# Side-chain swaps in a minibinder against Glomulin-like

The target was Glomulin-like from Eutheria, possibly a single domain of it.

Target sequence: IIVRNMGWNLVGPVVRCLLWNDKKDNKRKDYFLMLELLVKLCNPKELLLGLLELIEEPSGKQISQIILLLLQPLQTVIQKLHNNKAYSVGLALSTLWNQLSLLPVPYTKEQIQTDEYGLCQCCKALMDFTKPFVEEVIDAKERSLENEKLRDELLKFFFKSLKYPLLTAQFLEQPEEAGNDPLRCFASEII

Starting binder: SEEEERSKALAELYNAGDDSEEVEEFRKSIEEKGFSPERQKRIMDLDEEGYDINSQIAGLLGRKDPASKARKAELRRQRAAVFAEQMALIASN

Modelled complex:
């Protein structure tokens, strides 16, 4: 029997076990399997809200740790929400960016390379998180209302990312990777 | 005001959609266990109560003021109690 709110009630304990256990502990694979099962078996609406709740809890260095852990489950859950997908993407990106904005911004080359608070790693992971949604917008032959809303939410996210000099400087220091910049790819495919 | 609009949007997202098929499947699975009518009703009432609590938490996500944090903490305690009673009713003989 699967209780309707089981995913939201159980996802917290499972995630906390993943965050607080030794990375070499073989039980870590069991907790990942449990998280995968919750995502597959439980109500995706419940899990979306549960995952967003967990992302909003931590402070300091734990912000990046939980974001990096939860981006893949979050992406999977949103893809199961056939209705309101665009809105869910917008809420997720807004939540993630609000938490990342609490982190100190590195601006020296040493600080960027050290990435003490994980901001650079999270920004890269967020670009990867958006990729299937960008592809969905680009590959769509029809301009549905849902697809237009998804495009708008992705554009809002990319314009927000341009406000942070760290991301701009990182892309400028790697010109060939700037050709793979999600904003440039997104804009070129939409035009 | 943006914080309020976001919280309202999260509550609307949570309440959107048609859960009736999922709720009916759950009800049928409880009926198939052969519990008494009173026990079945309590289990289903707790399911509805849990949904209402989650809807209220969804409307408070992202709010960081002390009153909202205290309200979320109280709702989480209520949710845990609802879930524990429901699990006990499903698992007991």
């Amino acid at each position: 029997i699967i209780v309707r709110n089981m995913g939201w009630n159980l996802v917290g304990p499972v995630v906390r076990c993943l965050l607080w256990n030794d990375k070499k502990d073989n039980k870590r694979k069991d907790y990942f399997l449990m998280l995968e099962l919750l995502v597959k078996l439980c109500n995706p609406k419940e899990l979306l809200l549960g995952l967003l709740e967990l992302i909003e809890e931590p402070s300091g260095k734990q912000i990046s740790q939980i974001i990096l852990l939860l981006l893949q489950p979050l992406q999977t859950v949103i893809q199961k929400l056939h209705n309101n997908k665009a809105y869910s993407v917008g809420l997720a990106l807004s939540t993630l960016w609000n938490q990342l904005s609490l982190l100190p911004v590195p601006y020296t080359k040493e600080q960027i390379q050290t990435d003490e608070y994980g901001l650079c790693q999270c920004c890269k992971a967020l670009m990867d998180f958006t990729k299937p949604f960008v592809e969905e917008v680009i590959d769509a032959k029809e301009r549905s209302l849902e697809n237009e809303k998804l495009r708008d939410e992705l554009l809002k996210f990319f314009f927000k990312s341009l406000k942070y000099p760290l991301l701009t400087a990182q892309f400028l220091e790697q010109p060939e990777e700037a050709g793979n910049d999600p904003l440039r790819c997104f804009a070129s495919e939409i035009i | 005001s943006e914080e309020e609009e976001r919280s309202k949007a999260l509550a609307e997202l949570y309440n959107a959609g048609d859960d009736s098929e999922e709720v009916e499947e759950f009800r049928k699975s409880i009926e198939e266990k052969g519990f008494s009518p009173e026990r079945q009703k309590r289990i289903m009432d707790l399911d509805e109560e849990g949904y209402d609590i989650n809807s209220q938490i969804a409307g408070l996500l992202g709010r960081k003021d002390p009153a909202s944090k205290a309200r979320k903490a109280e709702l989480r305690r209520q949710r845990a109690a609802v879930f524990a009673e429901q699990m006990a009713l499903i698992a007991s003989n």

However plausible they look, the structures and binding effects described here were all computed, not measured.

## Trial 1: R6Y

Swapping binder R6 for tyrosine left predicted affinity about level, so the starting design remained the current lead. From helix 1, the arginine had formed a salt bridge with target E56 and a hydrogen bond to T95, whereas tyrosine only grazed target L91 and S94. Those polar links were apparently dispensable.

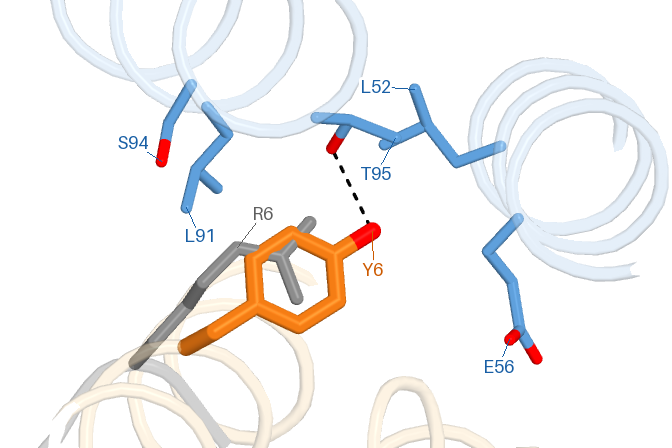
R6Y is shown with the old side chain in gray, the new one in orange, and target residues including E56, L91 and T95 in blue. These views use one predicted model apiece and draw its polar contacts as dashes; the discussion ignores those that don't recur across predictions.

## Trial 2: A16W and D47E

Together, A16W and D47E made no real difference to the prediction and were not kept. Binder loop residue A16 had hydrogen-bonded to target K45 through the backbone; tryptophan instead lay against target N84 and hydrogen-bonded to it. In helix 3, glutamate preserved the aspartate's salt bridge to target R4, as its matching charge would suggest.

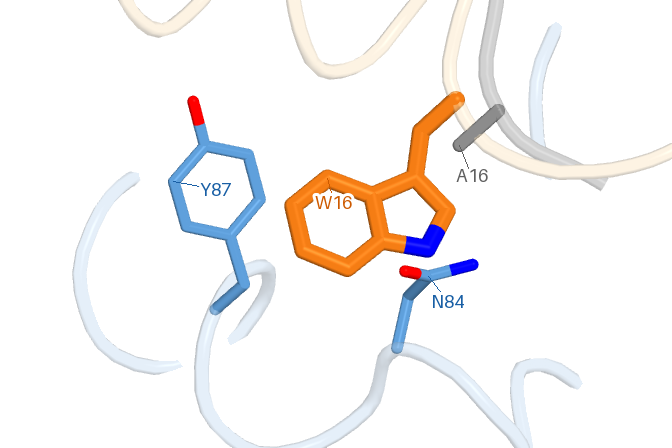
A16W is shown beside target N84 and Y87.

## Trial 3: E22L

With E22L, the modelled interaction held steady and the current lead stood. The helix 2 glutamate had rested on target R4 and hydrogen-bonded to N43. Leucine touched target N43 without that bond, while binder D19 settled against target R4, perhaps compensating.

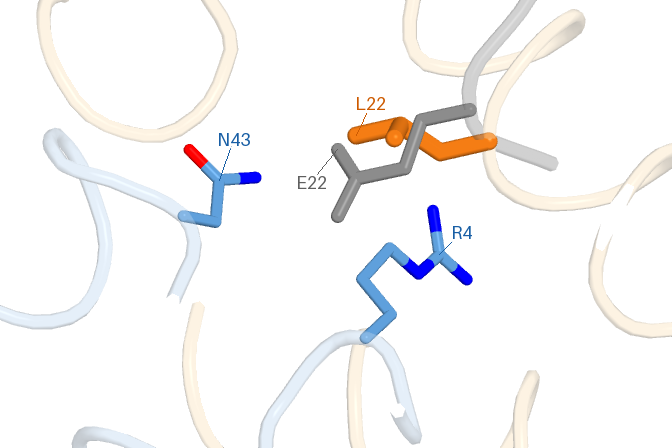
E22L appears with target R4 and N43.

## Trial 4: R76K

R76K, in helix 4, roughly tied with the current lead in the prediction and was set aside. Lysine kept the salt bridge to target E53 and added one to E57, but binder R79 lost its own bridge to E53. The charge pairing seemed to be redistributed with little net benefit.

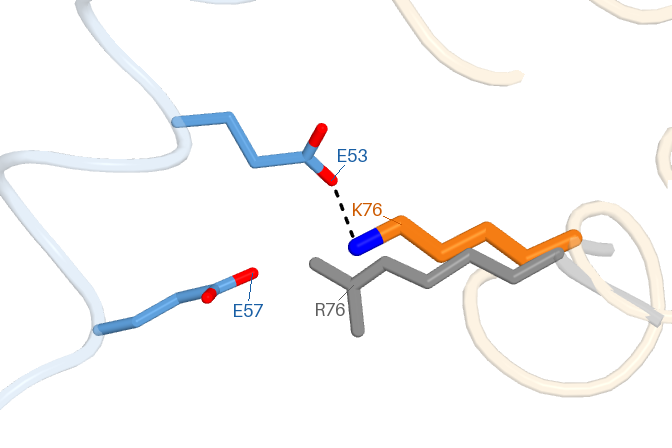
R76K is drawn with target E53 and E57.

## Trial 5: N54F and A58V

Predicted affinity fell sharply with N54F and A58V, both in helix 3. Binder N54 had sat against target W8 and hydrogen-bonded to E46, while binder A58 lightly touched target W8 and L49. The variant could not be placed reliably, so its contacts were unknown. Crowding by the larger side chains was plausible, but neither swap could be singled out.

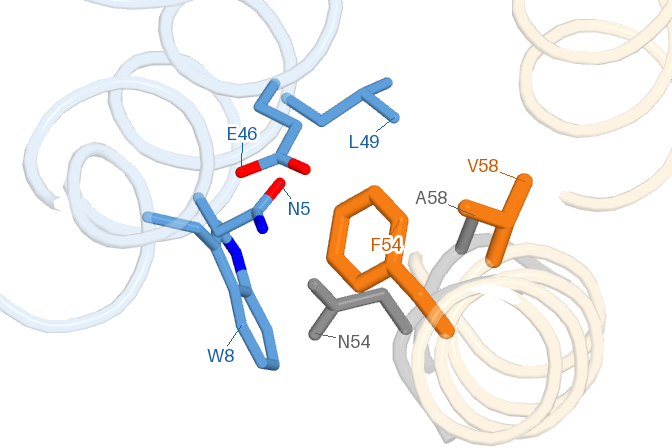
N54F and A58V are shown near target W8, E46 and L49.

## Trial 6: I30F and I57P

The pair I30F and I57P came out far behind in the prediction, with no dependable bound arrangement. Binder I30 in helix 2 had contacted target I1, and binder I57 in helix 3 had leaned on target W8. Proline interrupts helical backbone hydrogen bonding, making it the likelier cause, although it was not tested alone.

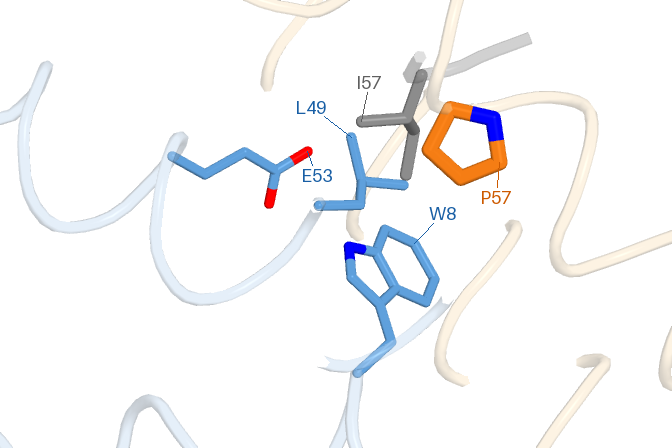
I57P appears alongside target W8, L49 and E53.

## Trial 7: N54M

N54M made the modelled interaction weaker. Methionine lay against target E46 and L49, giving up the asparagine's contact with W8 and its hydrogen bond to E46. Binder Y14 also lost its hydrogen bond to that glutamate. A compact polar residue probably suited this spot better, a reading also consistent with the N54F pair.

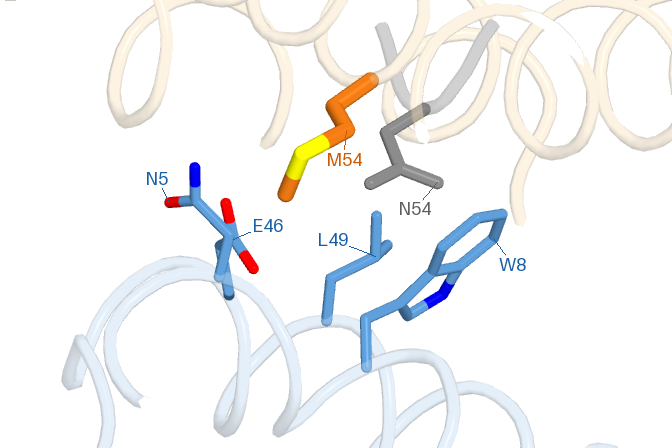
N54M is drawn among target N5, W8, E46 and L49.

## Trial 8: L61N

Predicted affinity fell when binder L61 became asparagine. Leucine, in the loop after helix 3, had rested against target E53, whereas asparagine only brushed target E56. Binder Y14 also lost touch with target W8. Even glutamate has a nonpolar stretch of side chain, and leucine may have covered it more effectively.

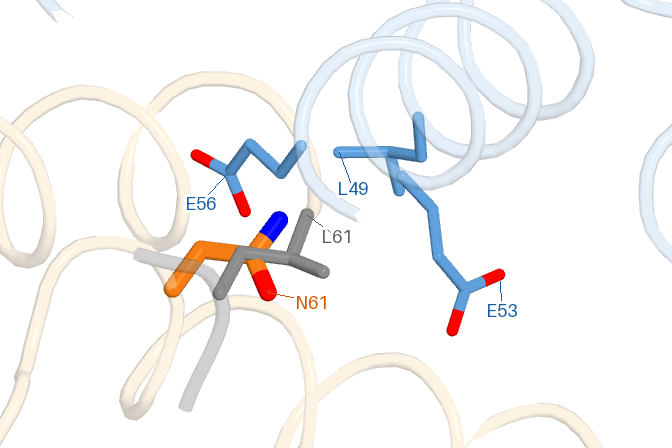
L61N is shown with target L49, E53 and E56.

## Trial 9: I57K and A58N

Combining I57K with A58N weakened the modelled interaction. Lysine exchanged the isoleucine's contact with target W8 for a salt bridge to E53, and asparagine met target L49. Meanwhile, binder Y14 lost its hold on target E46, and binder D19 its bridge to target R4. The new charge pair apparently did not repay those losses.

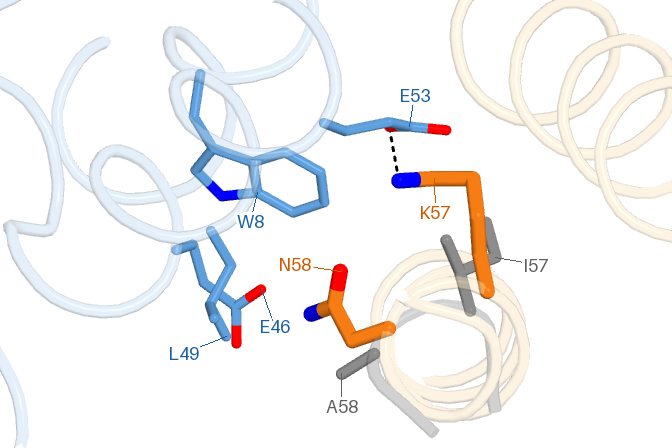
I57K and A58N appear with target W8, E46, L49 and E53.

## Trial 10: L13I and F83Q

L13I with F83Q came out behind in the prediction. In helix 1, leucine had touched target L48, N84 and Y87; isoleucine touched Y87 and S88 and made a backbone hydrogen bond to K45. In helix 4, glutamine gave up the phenylalanine's contact with target M6, met W8 and hydrogen-bonded to N9. Reduced hydrophobic contact at either site could have been responsible.

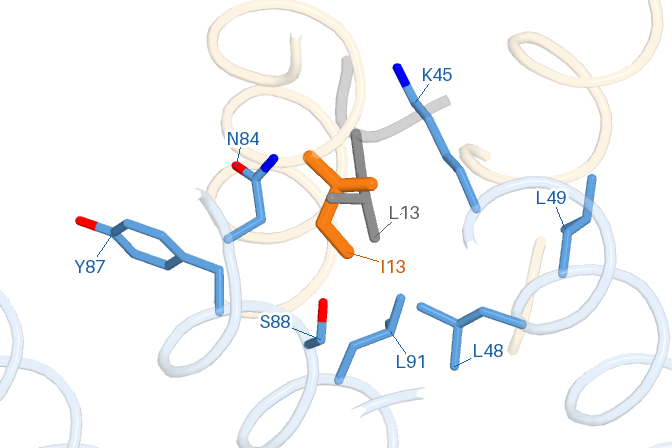
L13I is shown among target K45, L48, N84, Y87 and S88.

## Trial 11: R6I and L61N

The modelled interaction got weaker with R6I and L61N. Isoleucine replaced the arginine's polar links with a contact to target L91, while asparagine merely skimmed target L49 and E56. Since L61N had lowered predicted affinity by itself, it may have accounted for this result too.

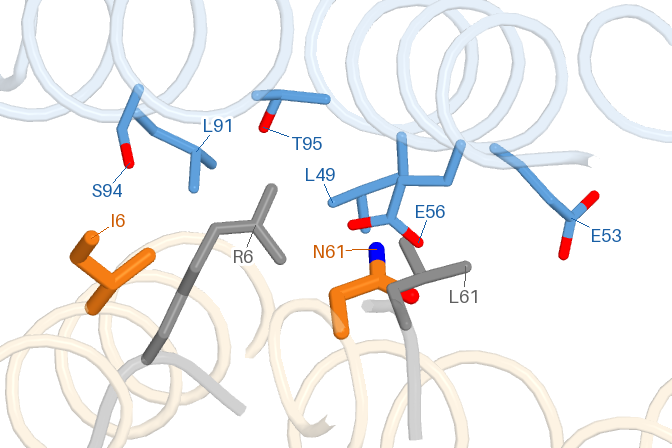
R6I and L61N are drawn with target L49, E53, E56, L91 and T95.

## Trial 12: L61K

L61K sent predicted affinity steeply down, and no trustworthy placement of the binder emerged. Lysine might have seemed a natural partner for target E53, which the leucine had touched. No new contacts were available to explain the drop, but together with L61N it suggested that this loop position needed a nonpolar side chain.

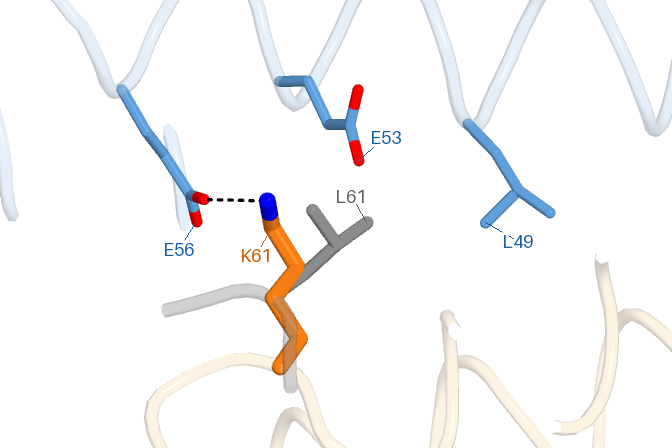
L61K appears near target L49, E53 and E56.

## Trial 13: K33S

Predicted affinity was essentially unchanged by K33S, leaving the starting design as the current lead. Shortening this helix 2 residue removed most of its contact with target I1. Elsewhere, binder R6 traded its bond to target T95 for a bridge to E153, close to the like-charged target K156. The original lysine's contact seemed to matter little.

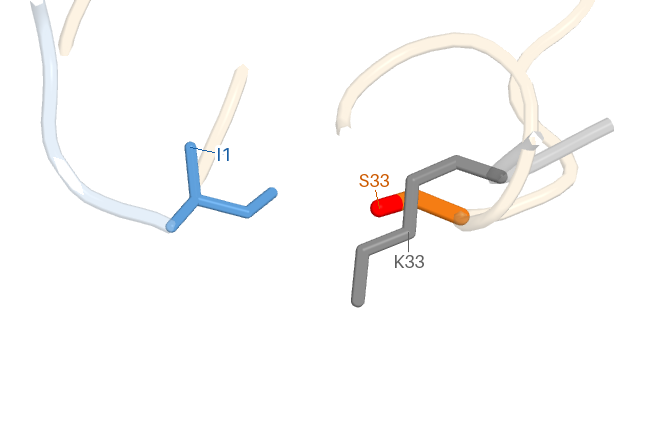
K33S is shown beside target I1.

## Trial 14: L13F and Y51H

Predicted affinity rose with L13F and Y51H, and both were carried forward in the current lead. Phenylalanine retained the leucine's contacts with target L48, N84 and Y87, reached K45 and L49 as well, and made a backbone hydrogen bond to K45. In helix 3, tyrosine had rested on target R4, while histidine only grazed R4, N5 and E46.

Some contacts disappeared, including the bridge from binder D19 to target K45. Fuller coverage by the phenyl ring was a reasonable explanation for the gain, but the swaps were not tested separately.

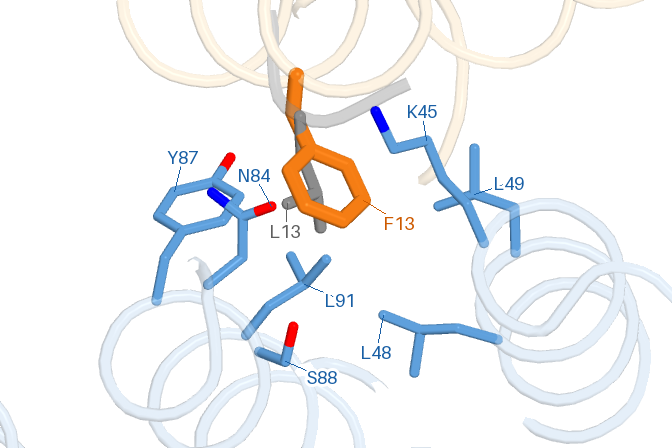
L13F is drawn among target K45, L48, L49, N84 and Y87.

## Trial 15: D47H and R79F

Against the new current lead, D47H with R79F came out far behind in the prediction, and its binding geometry was uncertain. Binder D47 had formed a salt bridge with target R4. Binder R79, in helix 4, had bridged to target E53 and touched W8 and N9. Removing both complementary charges was a likely cause.

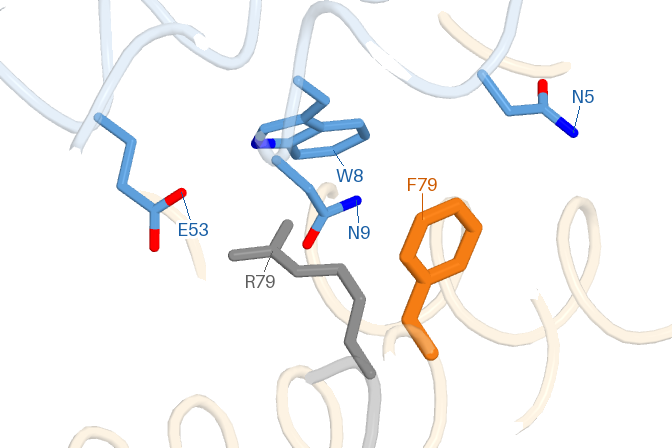
R79F appears with target N5, W8, N9 and E53.

## Trial 16: E22Q and M87R

E22Q plus M87R lowered predicted affinity. Glutamine kept the hydrogen bond to target N43 but left R4. In helix 4, methionine had covered target V3, whereas arginine found no lasting partner. Because binder position 22 had tolerated leucine earlier, the lost nonpolar contact at position 87 was the stronger suspect.

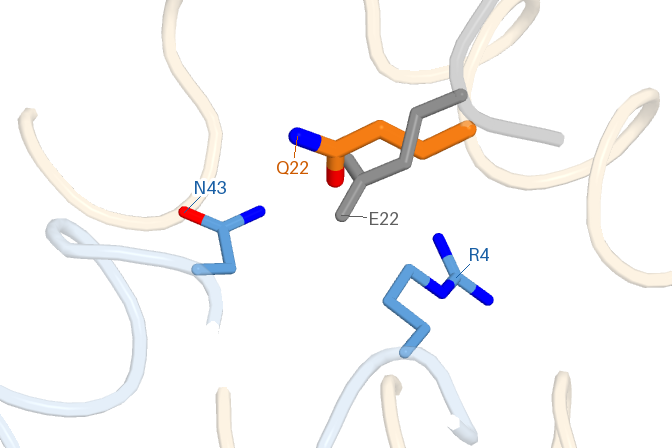
E22Q is shown next to target R4 and N43.

## Trial 17: H51I

The modelled interaction got stronger with H51I, which joined L13F in the current lead. Isoleucine sat against target R4, where histidine had made only glancing contact, and binder Q86 gained a contact with target V3. As the only swap, H51I earned the credit, possibly because its branched hydrocarbon fitted the nonpolar part of the arginine.

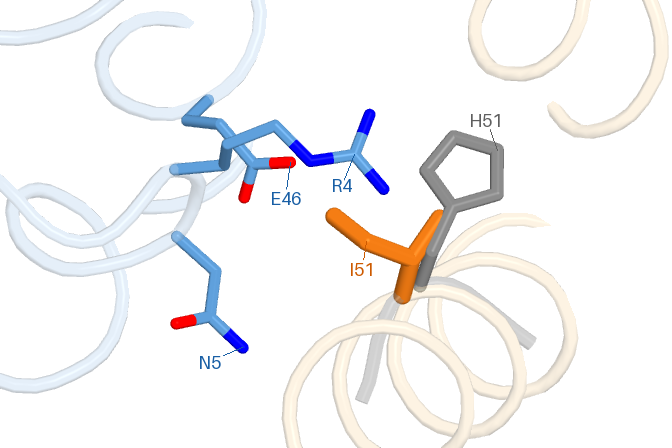
H51I is drawn with target R4, N5 and E46.

## Trial 18: R76H and R79F

With R76H and R79F, predicted affinity fell a long way. Both binder arginines had bridged to target E53, and R76 also to target E57. Their replacements gathered against target W8, with histidine offering E53 just a hydrogen bond. The binder shifted, and its F13 lost contact with target K45 and N84, suggesting that the helix 4 charges had helped position the whole interface.

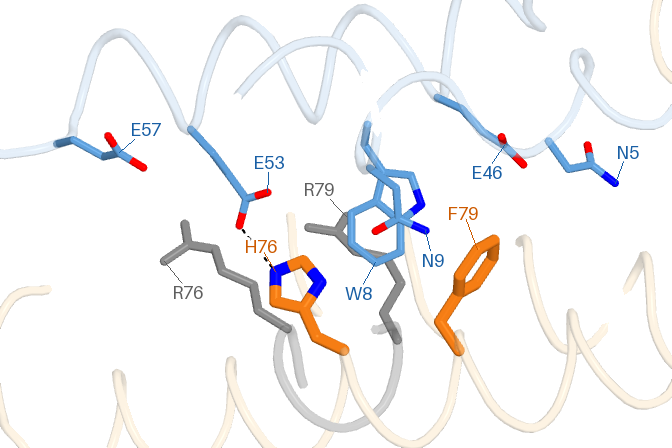
R76H and R79F appear with target W8, N9, E53 and E57.

## The final design and what the predictions favored

The best design came from trial 17 and finished far ahead of the start in predicted affinity. It carried L13F and Y51I, the latter reached by way of histidine.

Final binder: SEEEERSKALAEFYNAGDDSEEVEEFRKSIEEKGFSPERQKRIMDLDEEGIDINSQIAGLLGRKDPASKARKAELRRQRAAVFAEQMALIASN

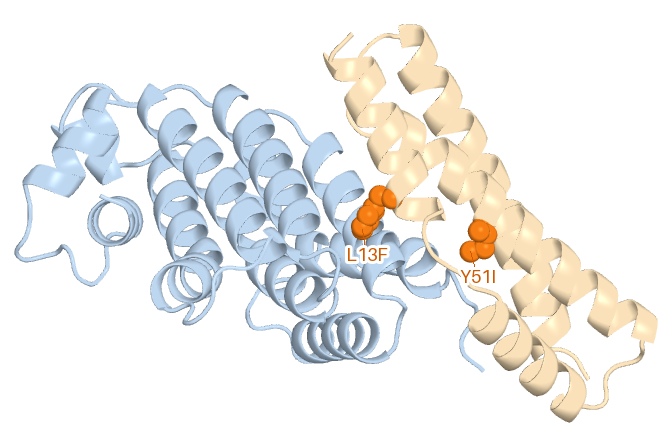
The final complex is shown with the target in pale blue, the binder in pale orange, and side chains that differ from the start as orange spheres.

The predictions favored a binder with aromatic F13 and Y14 spread across the target surface around K45 and L49, and with isoleucine at position 51 against target R4. That arginine also paired with the binder's acidic D19 and D47. They favored a small hydrogen-bonding residue at binder position 54, facing target E46, and leucine at binder position 61. Paired swaps suggested, less firmly, keeping binder positions 57, 83 and 87 hydrophobic for target W8, M6 and V3, and binder positions 76 and 79 positive for the acidic patch at target E53 and E57.

Binder positions 6, 22 and 33 tolerated the single swaps tried. The predictions argued against polar or charged residues at 61 and larger nonpolar ones at 54, and probably against proline in helix 3 or stripping the positive charges from the helix 4 contact face.